Biochemist: The starting design is a 93-residue minibinder against a Vibrio acetyltransferase.

Target: MRVEIVDWQSKDEIFLVRNTVFTAEQGIDTNLDFDGQDDGAVHALVYEKDEPIATGRMLEDGHIGRIAVLISHRGKGLGASIMKALVDEARLRNFARVYLGAQVHALDFYQKLGFEPIGERYEEVGIEHQTMQLSLN

Starting binder: MKLEGFSKEEIIEKVVEKILENYKGKVDDELKEFMKKALLPEFEVYNIIEVESTENGYTILKAISKKGKEVIFYLPVFYRDENGELDLDPLGR

This is the structural model for those sequences.
């Protein structure tokens, strides 16, 4: 399996993975998934034999999200591999930090990666989240 | 599976058992404790009323939020890496 940093020229492959996971499996409206910020974002794609199987997104301000892994490839640490690739790219681009909204069950996962909580918890679609950030300087 | 009427400890155990029904790997006390530790914050925040497996391979919890609304959680995927160390893949938009 290989991880590549890509841009929106890879939109068909990114769409395939995100639409499968977020819309087909989880029922999220396509217009809520694709929010108009993809064109200017950094993306990661994971391939198995040239087939896209996982993806993640980092916005220009360092926000990481849209992490999706096809069901056939879950349980292999690909989410962590995507996070590492995006953080490495953020360092190369001299970002001051990266950040994300973590569901409560994932706090220890992000803390092991060096993220720390900032601000108060908030609710998104009825689910409590905590902003987690990793300073890169 | 309905979870009303059980203690929080019993509910945690039942949720772990549900996750393990389709787990493909070695099951031991270390794995079970790792799952319980990861899920404990959810049980402190929400009233968990049901756990189910979906046809798409998710384990989901139905819960009551602080505001009294029913919400659905898609649980993370638990695994051991190539070194045998336990971790999870959080699911996130």
């Amino acid at each position: 399996m290989r991880v590549e940093i890509v841009d929106w020229q890879s939109k068909d492959e990114i769409f395939l993975v995100r639409n499968t996971v977020f819309t087909a499996e989880q029922g999220i409206d396509t217009n809520l998934d694709f929010d108009g910020q993809d064109d200017g974002a950094v993306h990661a794609l994971v391939y198995e034999k040239d087939e896209p199987i996982a993806t993640g997104r980092m916005l220009e301000d360092g926000h990481i999200g849209r992490i999706a892994v096809l069901i056939s490839h879950r349980g292999k640490g690909l989410g962590a591999s995507i996070m590492k690739a995006l953080v490495d790219e953020a360092r190369l681009r001299n970002f001051a930090r990266v950040y994300l909204g973590a569901q409560v069950h994932a706090l220890d996962f992000y803390q092991k990666l060096g993220f720390e909580p900032i601000g108060e918890r908030y609710e998104e679609v009825g689910i409590e989240h905590q902003t987690m950030q990793l300073s890169l300087n | 599976m309905k979870l009303e009427g059980f203690s929080k400890e019993e509910i945690i155990e039942k949720v772990v058992e549900k996750i393990l029904e389709n787990y493909k790997g070695k099951v031991d006390d270390e794995l079970k404790e790792f799952m319980k530790k990861a899920l404990l914050p959810e049980f402190e925040v929400y009233n968990i009323i049901e756990v189910e497996s979906t046809e798409n391979g998710y384990t989901i919890l139905k819960a009551i939020s602080k505001k009294g609304k029913e919400v659905i959680f898609y649980l993370p995927v638990f695994y051991r890496d190539e070194n045998g160390e336990l971790d999870l893949d959080p699911l996130g938009r």

How does it sit?

Structural biologist: Structures and outcomes here all come from comparing computed models, not from measurement. The binder's second helix meets target Val104 and His105, while binder Tyr58 hydrogen-bonds to target Glu25, Gln26 and Arg74. In the binder's C-terminal loop, Pro90 rests against target Ala106, Phe109 and Tyr110. Each mutant is compared with the parent, the best design up to that point.

Biochemist: What does p.Ala38Ile/p.Leu88Tyr do?

Structural biologist: It is a better predicted binder and becomes the parent. In the binder's fifth strand, Tyr88 keeps leucine's packing against target Phe109 and adds a hydrogen bond to its backbone. Ile38, in the second helix, only grazes target His105, as alanine does. Binder Asp87 loses its salt bridge to target Lys112. The swaps come together, so neither gets sole credit.

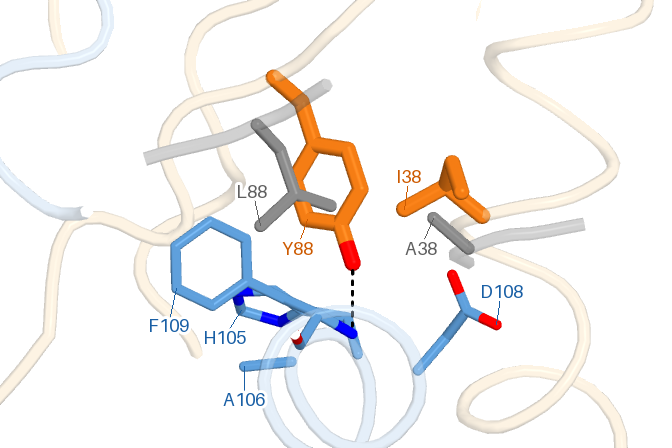
The p.Ala38Ile/p.Leu88Tyr swaps, with old side chains gray, new ones orange, and target His105, Asp108 and Phe109 blue. The close-ups each come from a single predicted structure, whose polar contacts are dashed; the discussion ignores those that don't recur across predictions.

Biochemist: And p.Pro90Ala, in the C-terminal loop?

Structural biologist: A much poorer predicted binder. Proline sits against target Ala106 and Phe109, whereas the alanine mutant cannot be placed reliably. The ring probably supplies both nonpolar surface and backbone restraint.

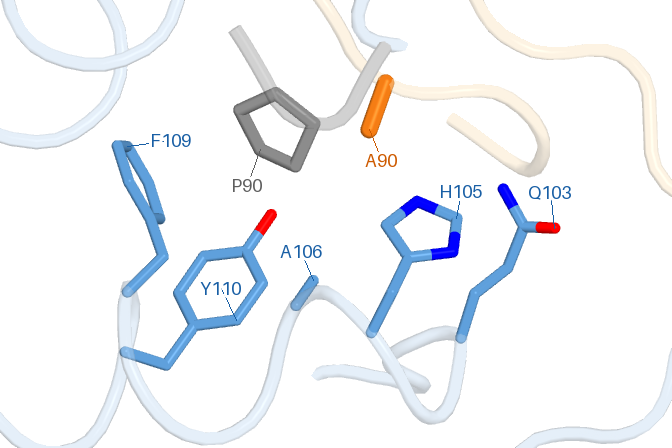
The p.Pro90Ala mutant laid onto the parent's pose, near target Ala106 and Phe109.

Biochemist: What about reversing a charge with p.Glu42Lys?

Structural biologist: That gives a poorer predicted binder. From the second helix, lysine still touches and hydrogen-bonds to target His105, but lacks glutamate's contact with target Val104. Binder Tyr74 also loses a backbone hydrogen bond to target Gln103. Covering the nonpolar valine may matter.

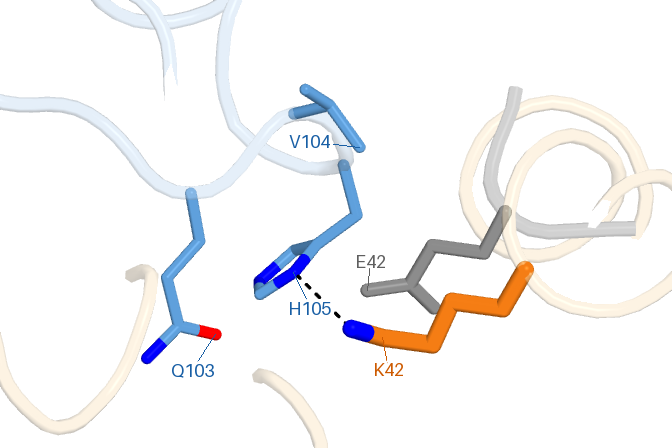
The p.Glu42Lys swap beside target Gln103, Val104 and His105.

Biochemist: How does p.Pro90Tyr fare?

Structural biologist: It is a poorer predicted binder. Tyrosine keeps proline's contacts with target Ala106 and Phe109, and binder Gly92 gains a backbone hydrogen bond to target Ile67. The contacts don't explain the drop; proline's rigidity may be missed.

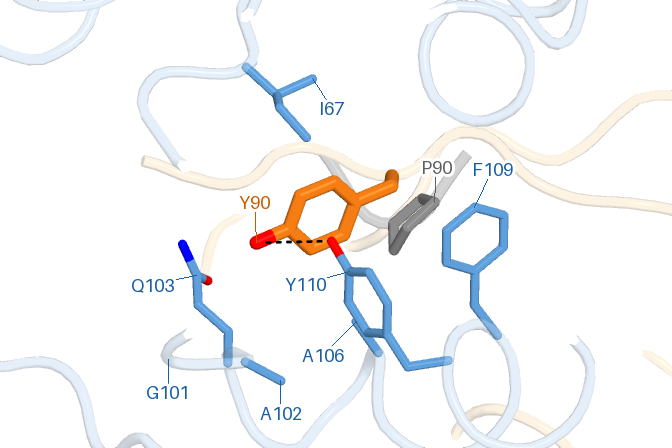
The p.Pro90Tyr swap with target Ile67, Ala106 and Phe109.

Biochemist: And another loop proline, with p.Pro76Arg?

Structural biologist: The mutant is a far poorer predicted binder. Pro76 lies against target His105, and with arginine no dependable pose emerges. A long, charged side chain may disturb this loop, though that is only inference.

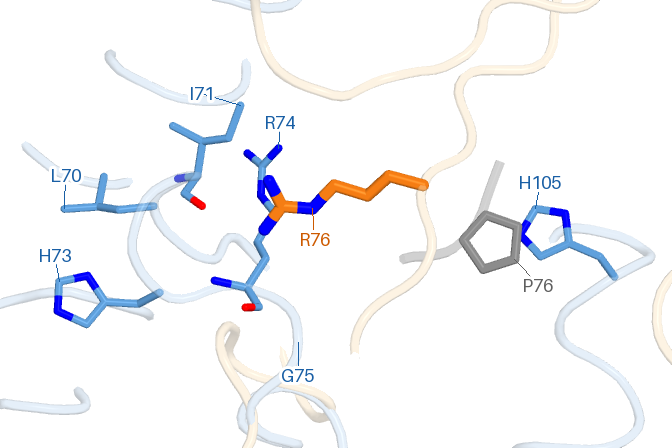
The p.Pro76Arg mutant laid onto the parent's pose, with target Ile71, Arg74 and His105.

Biochemist: What happens with p.Leu91His?

Structural biologist: It makes a better predicted binder and is carried forward. Leucine, in the C-terminal loop, leans on target Arg74. Histidine instead reaches target Ile67 and Phe109 and hydrogen-bonds to Tyr110. A ring with polar nitrogens seems to suit a nonpolar site that also offers a hydroxyl. The pose shifts too: binder Ile38, Pro41 and Val45 gain contact with target Asp108, Val104 and Glu128 respectively, while binder Tyr46 gives up contacts with Val104 and Glu128.

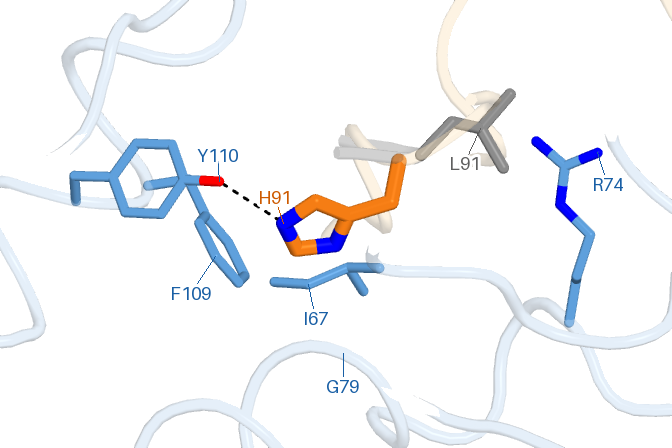
The p.Leu91His swap among target Ile67, Arg74, Phe109 and Tyr110.

Biochemist: How about p.Tyr88Phe/p.Pro90Ile?

Structural biologist: Together they yield a poorer predicted binder. Lacking the hydroxyl, Phe88 loses the hydrogen bonds to the backbone of target His105 and Phe109, and touches Ala106 instead of Phe109. Ile90 keeps target Phe109 and adds Gly79, Met83 and Tyr110, but loses proline's Ala106 contact and backbone hydrogen bond to His105. Extra packing may not repay the lost polar contacts, though the two effects cannot be separated.

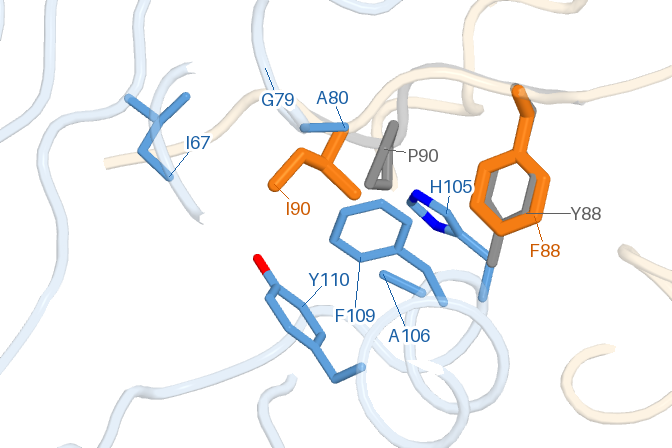
The p.Tyr88Phe/p.Pro90Ile swaps near target His105, Ala106, Phe109 and Tyr110.

Biochemist: What does p.Asp89Glu do in the fifth strand?

Structural biologist: The result is a poorer predicted binder. Aspartate hydrogen-bonds to the backbone of target Gly75, and glutamate also reaches those of Leu78 and Gly79. But the pose shifts, and binder Ile38, Pro41 and Val45 lose their packing. The longer side chain seems to gain local bonds at the helix's expense.

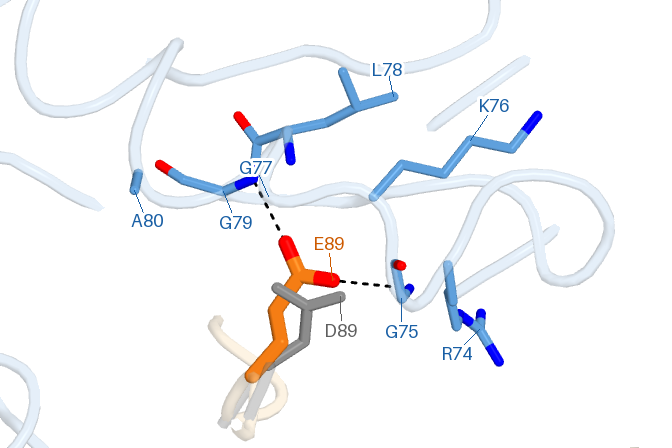
The p.Asp89Glu swap beside target Gly75, Leu78 and Gly79.

Biochemist: And exchanging isomers, with p.Ile38Leu?

Structural biologist: That is a much poorer predicted binder. Isoleucine rests on target Asp108, whereas leucine just brushes His105. Binder Pro41 and Val45 lose their packing, although binder Glu42 and Tyr46 gain polar contacts with target Arg121. Where the side chain branches may determine how the helix seats.

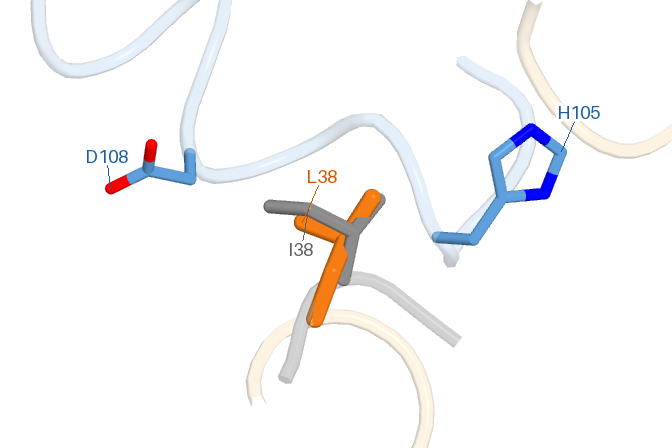
The p.Ile38Leu swap with target His105 and Asp108.

Biochemist: What does p.Pro90Ala do in the current parent?

Structural biologist: Again it gives a far poorer predicted binder. Alanine retains target Phe109 but loses the Ala106 contact and the backbone hydrogen bond to His105. New hydrogen bonds from binder Asp89 to target Gly77 and binder Arg93 to target Arg66 apparently cannot replace the ring.

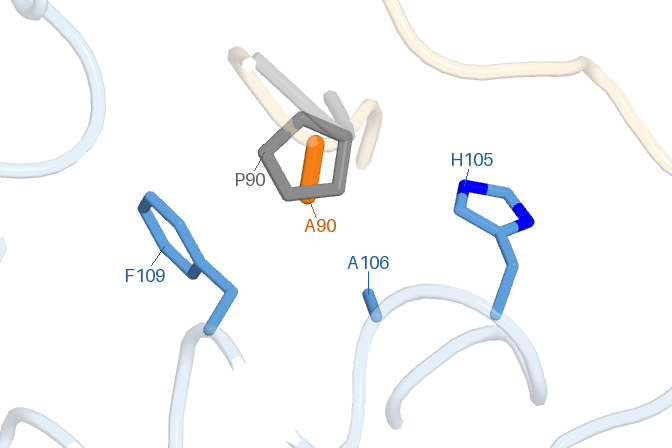
The p.Pro90Ala swap against target His105, Ala106 and Phe109.

Biochemist: How does p.Glu42Asp/p.Leu75Arg compare?

Structural biologist: It comes out a poorer predicted binder. Asp42 keeps glutamate's packing and hydrogen bond with target His105. Arg75, replacing a loop leucine with no consistent contact, hardly reaches that histidine. Elsewhere, binder Tyr58 lets go of target Gln26, and binder Asp89 of target Gly75. Those losses may matter, but cannot be assigned to either swap.

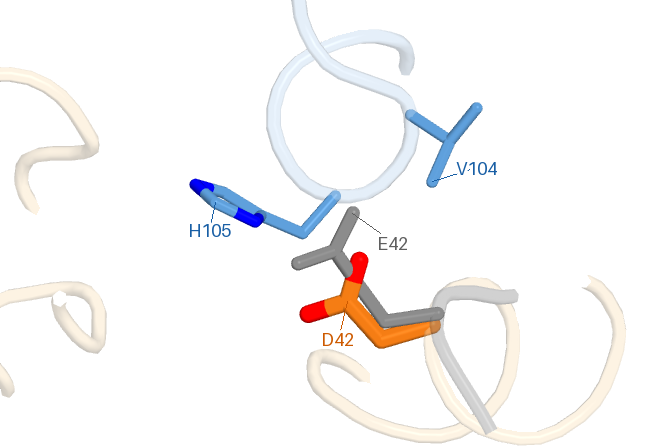
The p.Glu42Asp swap beside target Val104 and His105.

Biochemist: And p.Glu42Leu?

Structural biologist: This is a better predicted binder, and the new parent. Leucine gives up the hydrogen bond to target His105 but lies against both it and Val104. Glutamate, lysine and aspartate all make that bond, so nonpolar coverage appears to be worth more here.

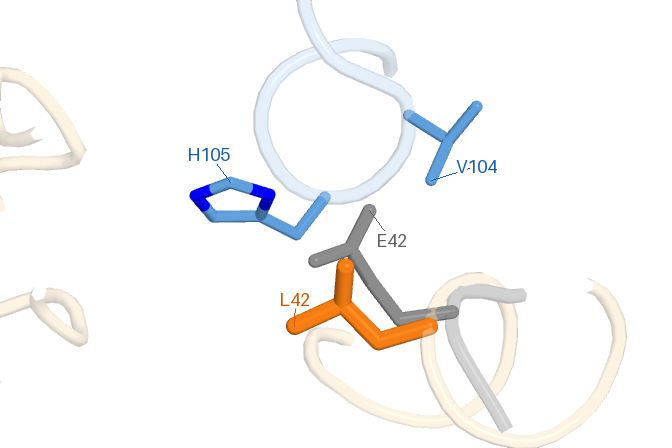
The p.Glu42Leu swap beside target Val104 and His105.

Biochemist: What comes of p.Gly92Tyr?

Structural biologist: A poorer predicted binder. This loop glycine only skims target Gln26, Arg74 and Gln103, while tyrosine packs against Ile67, Gly79 and Phe109. Meanwhile binder Pro41, Tyr58 and Tyr74 lose contacts. The new ring may compete with binder His91 for the same site.

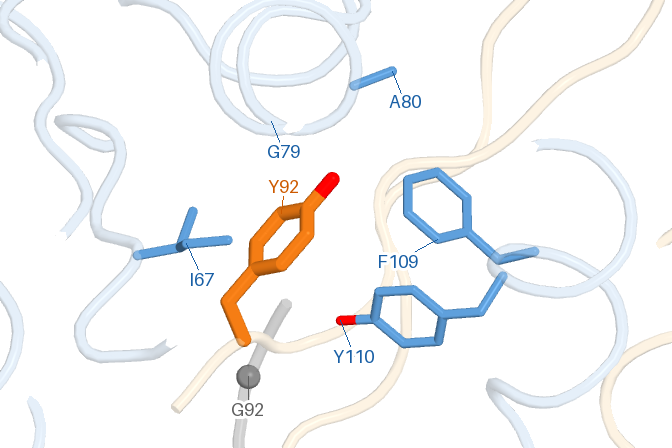
The p.Gly92Tyr swap, with the parent laid onto the new pose, near target Ile67, Gly79 and Phe109.

Biochemist: And p.Asp89Gln?

Structural biologist: That mutant is a much poorer predicted binder. Aspartate's hydrogen bonds to the backbone of target Gly75 and Lys76 give way to bonding at Gly79, and binder Val45 and Tyr58 lose packing contacts. Backbone amides in glycine-rich loops often hold anions. Since glutamate costs less, albeit in an earlier parent, both charge and short reach probably count.

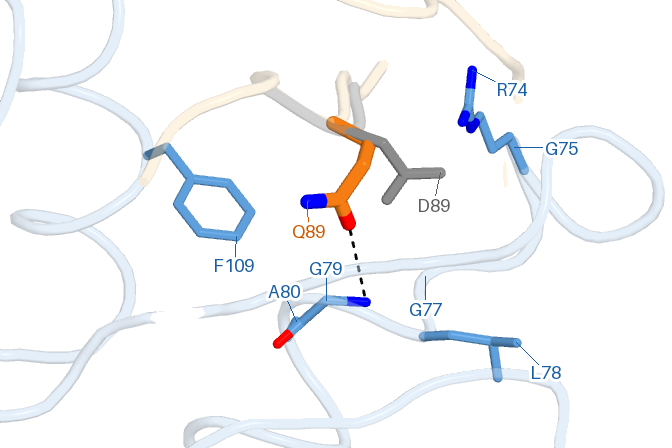
The p.Asp89Gln swap near target Gly75, Gly77 and Gly79.

Biochemist: What about p.Ile38His?

Structural biologist: It is a far poorer predicted binder. Like leucine, histidine leaves target Asp108 for a glancing contact with His105, and binder Pro41 and Val45 lose their packing. Binder Tyr88 trades its hydrogen bond to target His105 for Asp108. This again suggests that isoleucine's shape seats the helix.

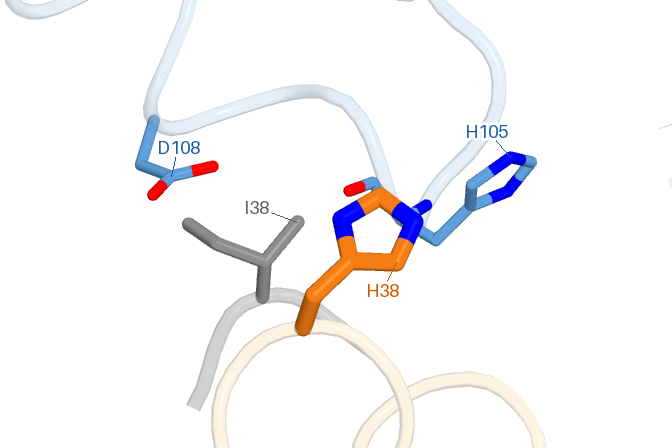
The p.Ile38His swap with target His105 and Asp108.

Biochemist: How does p.Asn56Lys do?

Structural biologist: It makes a poorer predicted binder. The loop asparagine lightly touches target Glu25 and Ile71, and lysine only grazes Ile71. Nearby, however, binder Tyr58 loses its hydrogen bonds to target Glu25 and Gln26, so the cost may be indirect.

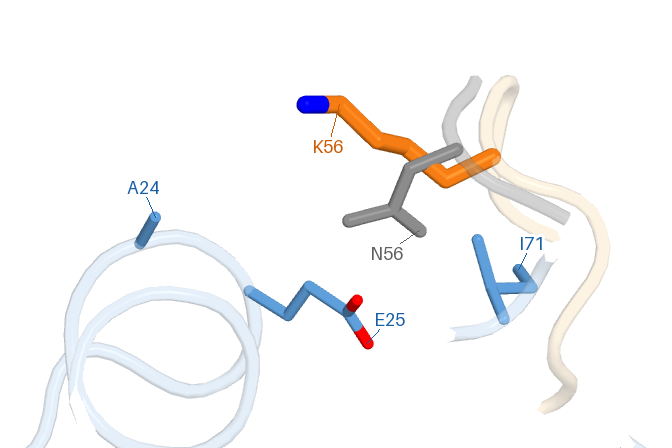
The p.Asn56Lys swap near target Glu25 and Ile71.

Biochemist: And p.Val77Met, in the fourth strand?

Structural biologist: Also a poorer predicted binder. Both side chains lie against target Arg74, but binder Tyr58, Tyr74 and Asp87 lose contacts with target Ile71, Gln26 and Lys112 respectively. Although binder Gly92 gains a backbone hydrogen bond to Arg74, compact valine may let the wider interface fit more closely.

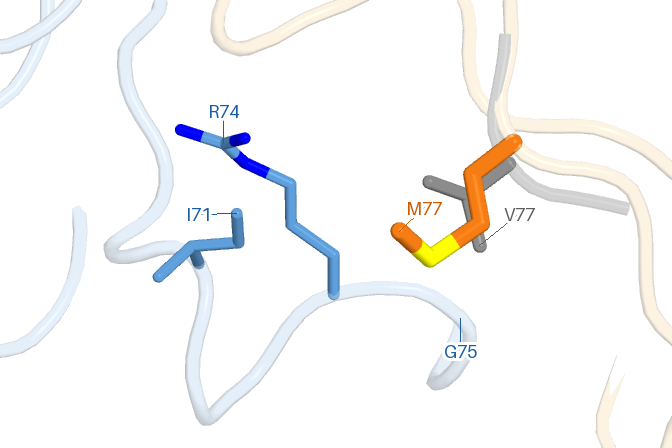
The p.Val77Met swap beside target Ile71, Arg74 and Gly75.

Biochemist: What does p.Val71Leu change?

Structural biologist: It is about as good a predicted binder, and the parent stays. From the third strand, either residue covers target Gly126 and Ile127, suggesting room for a slightly larger aliphatic group.

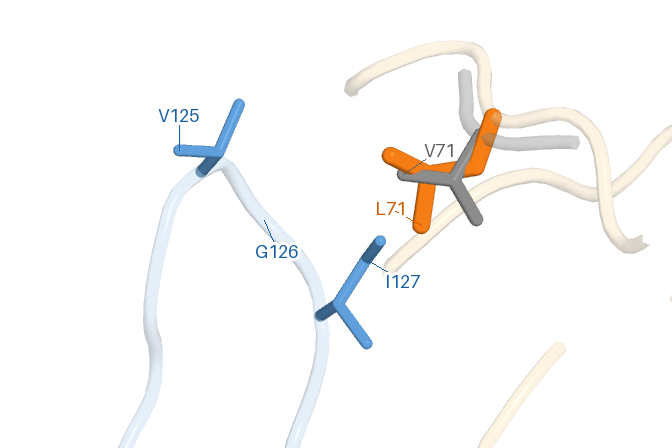
The p.Val71Leu swap against target Gly126 and Ile127.

Biochemist: And p.Tyr79Asn/p.Tyr88Trp?

Structural biologist: The pair gives a much poorer predicted binder. In the parent, fourth-strand Tyr79 touches target Gly75 and hydrogen-bonds to the Gly77 backbone, while Tyr88 bonds to the backbone of target His105 and Phe109. The mutant has no trustworthy pose. Both tyrosine hydroxyls are gone, but either swap could be responsible.

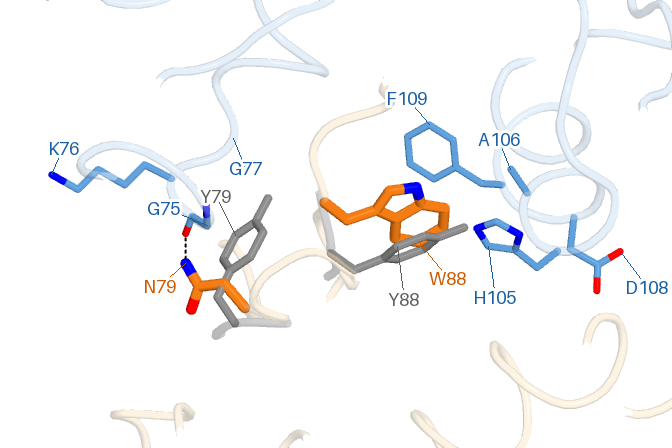
The p.Tyr79Asn/p.Tyr88Trp swaps with target Gly75, Gly77, His105 and Phe109.

Biochemist: Which design is best overall?

Structural biologist: The one carrying p.Ala38Ile/p.Glu42Leu/p.Leu88Tyr/p.Leu91His. It is a far better predicted binder than the start, with a confidently modelled interface.

Its sequence: MKLEGFSKEEIIEKVVEKILENYKGKVDDELKEFMKKILLPLFEVYNIIEVESTENGYTILKAISKKGKEVIFYLPVFYRDENGELDYDPHGR

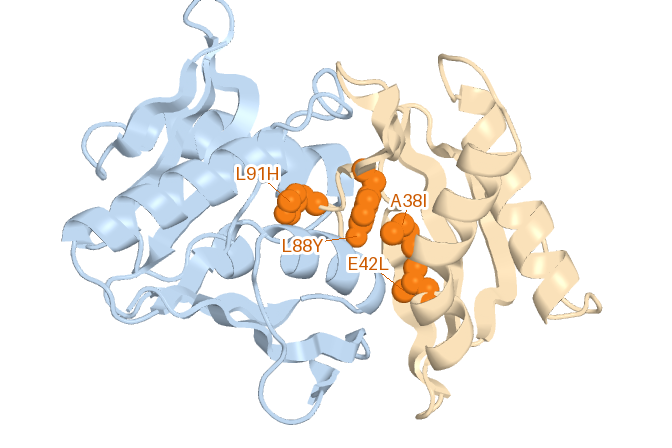
The whole final complex, with the target pale blue, the binder pale orange and side chains that differ from the start as orange spheres.

Biochemist: So what does this target want from a binder?

Structural biologist: Around target Phe109, the predictions favor rings that combine packing with polar contacts, as binder Tyr88 and His91 do, with rigid Pro90 between them. The target's glycine-rich loop suits a short carboxylate at binder position 89, alongside Tyr79. On the binder's helix, they favor beta-branched Ile38 against target Asp108 and nonpolar Leu42 over target Val104 and His105. They also favor keeping binder Pro76, Val77 and Gly92 compact and Tyr58's hydrogen bonds intact, while position 71 accepts valine or leucine. They argue against replacing the prolines at binder positions 76 and 90, lengthening Asp89, putting lysine at 42 or 56, or adding bulk that wins local contacts while loosening the rest of the interface.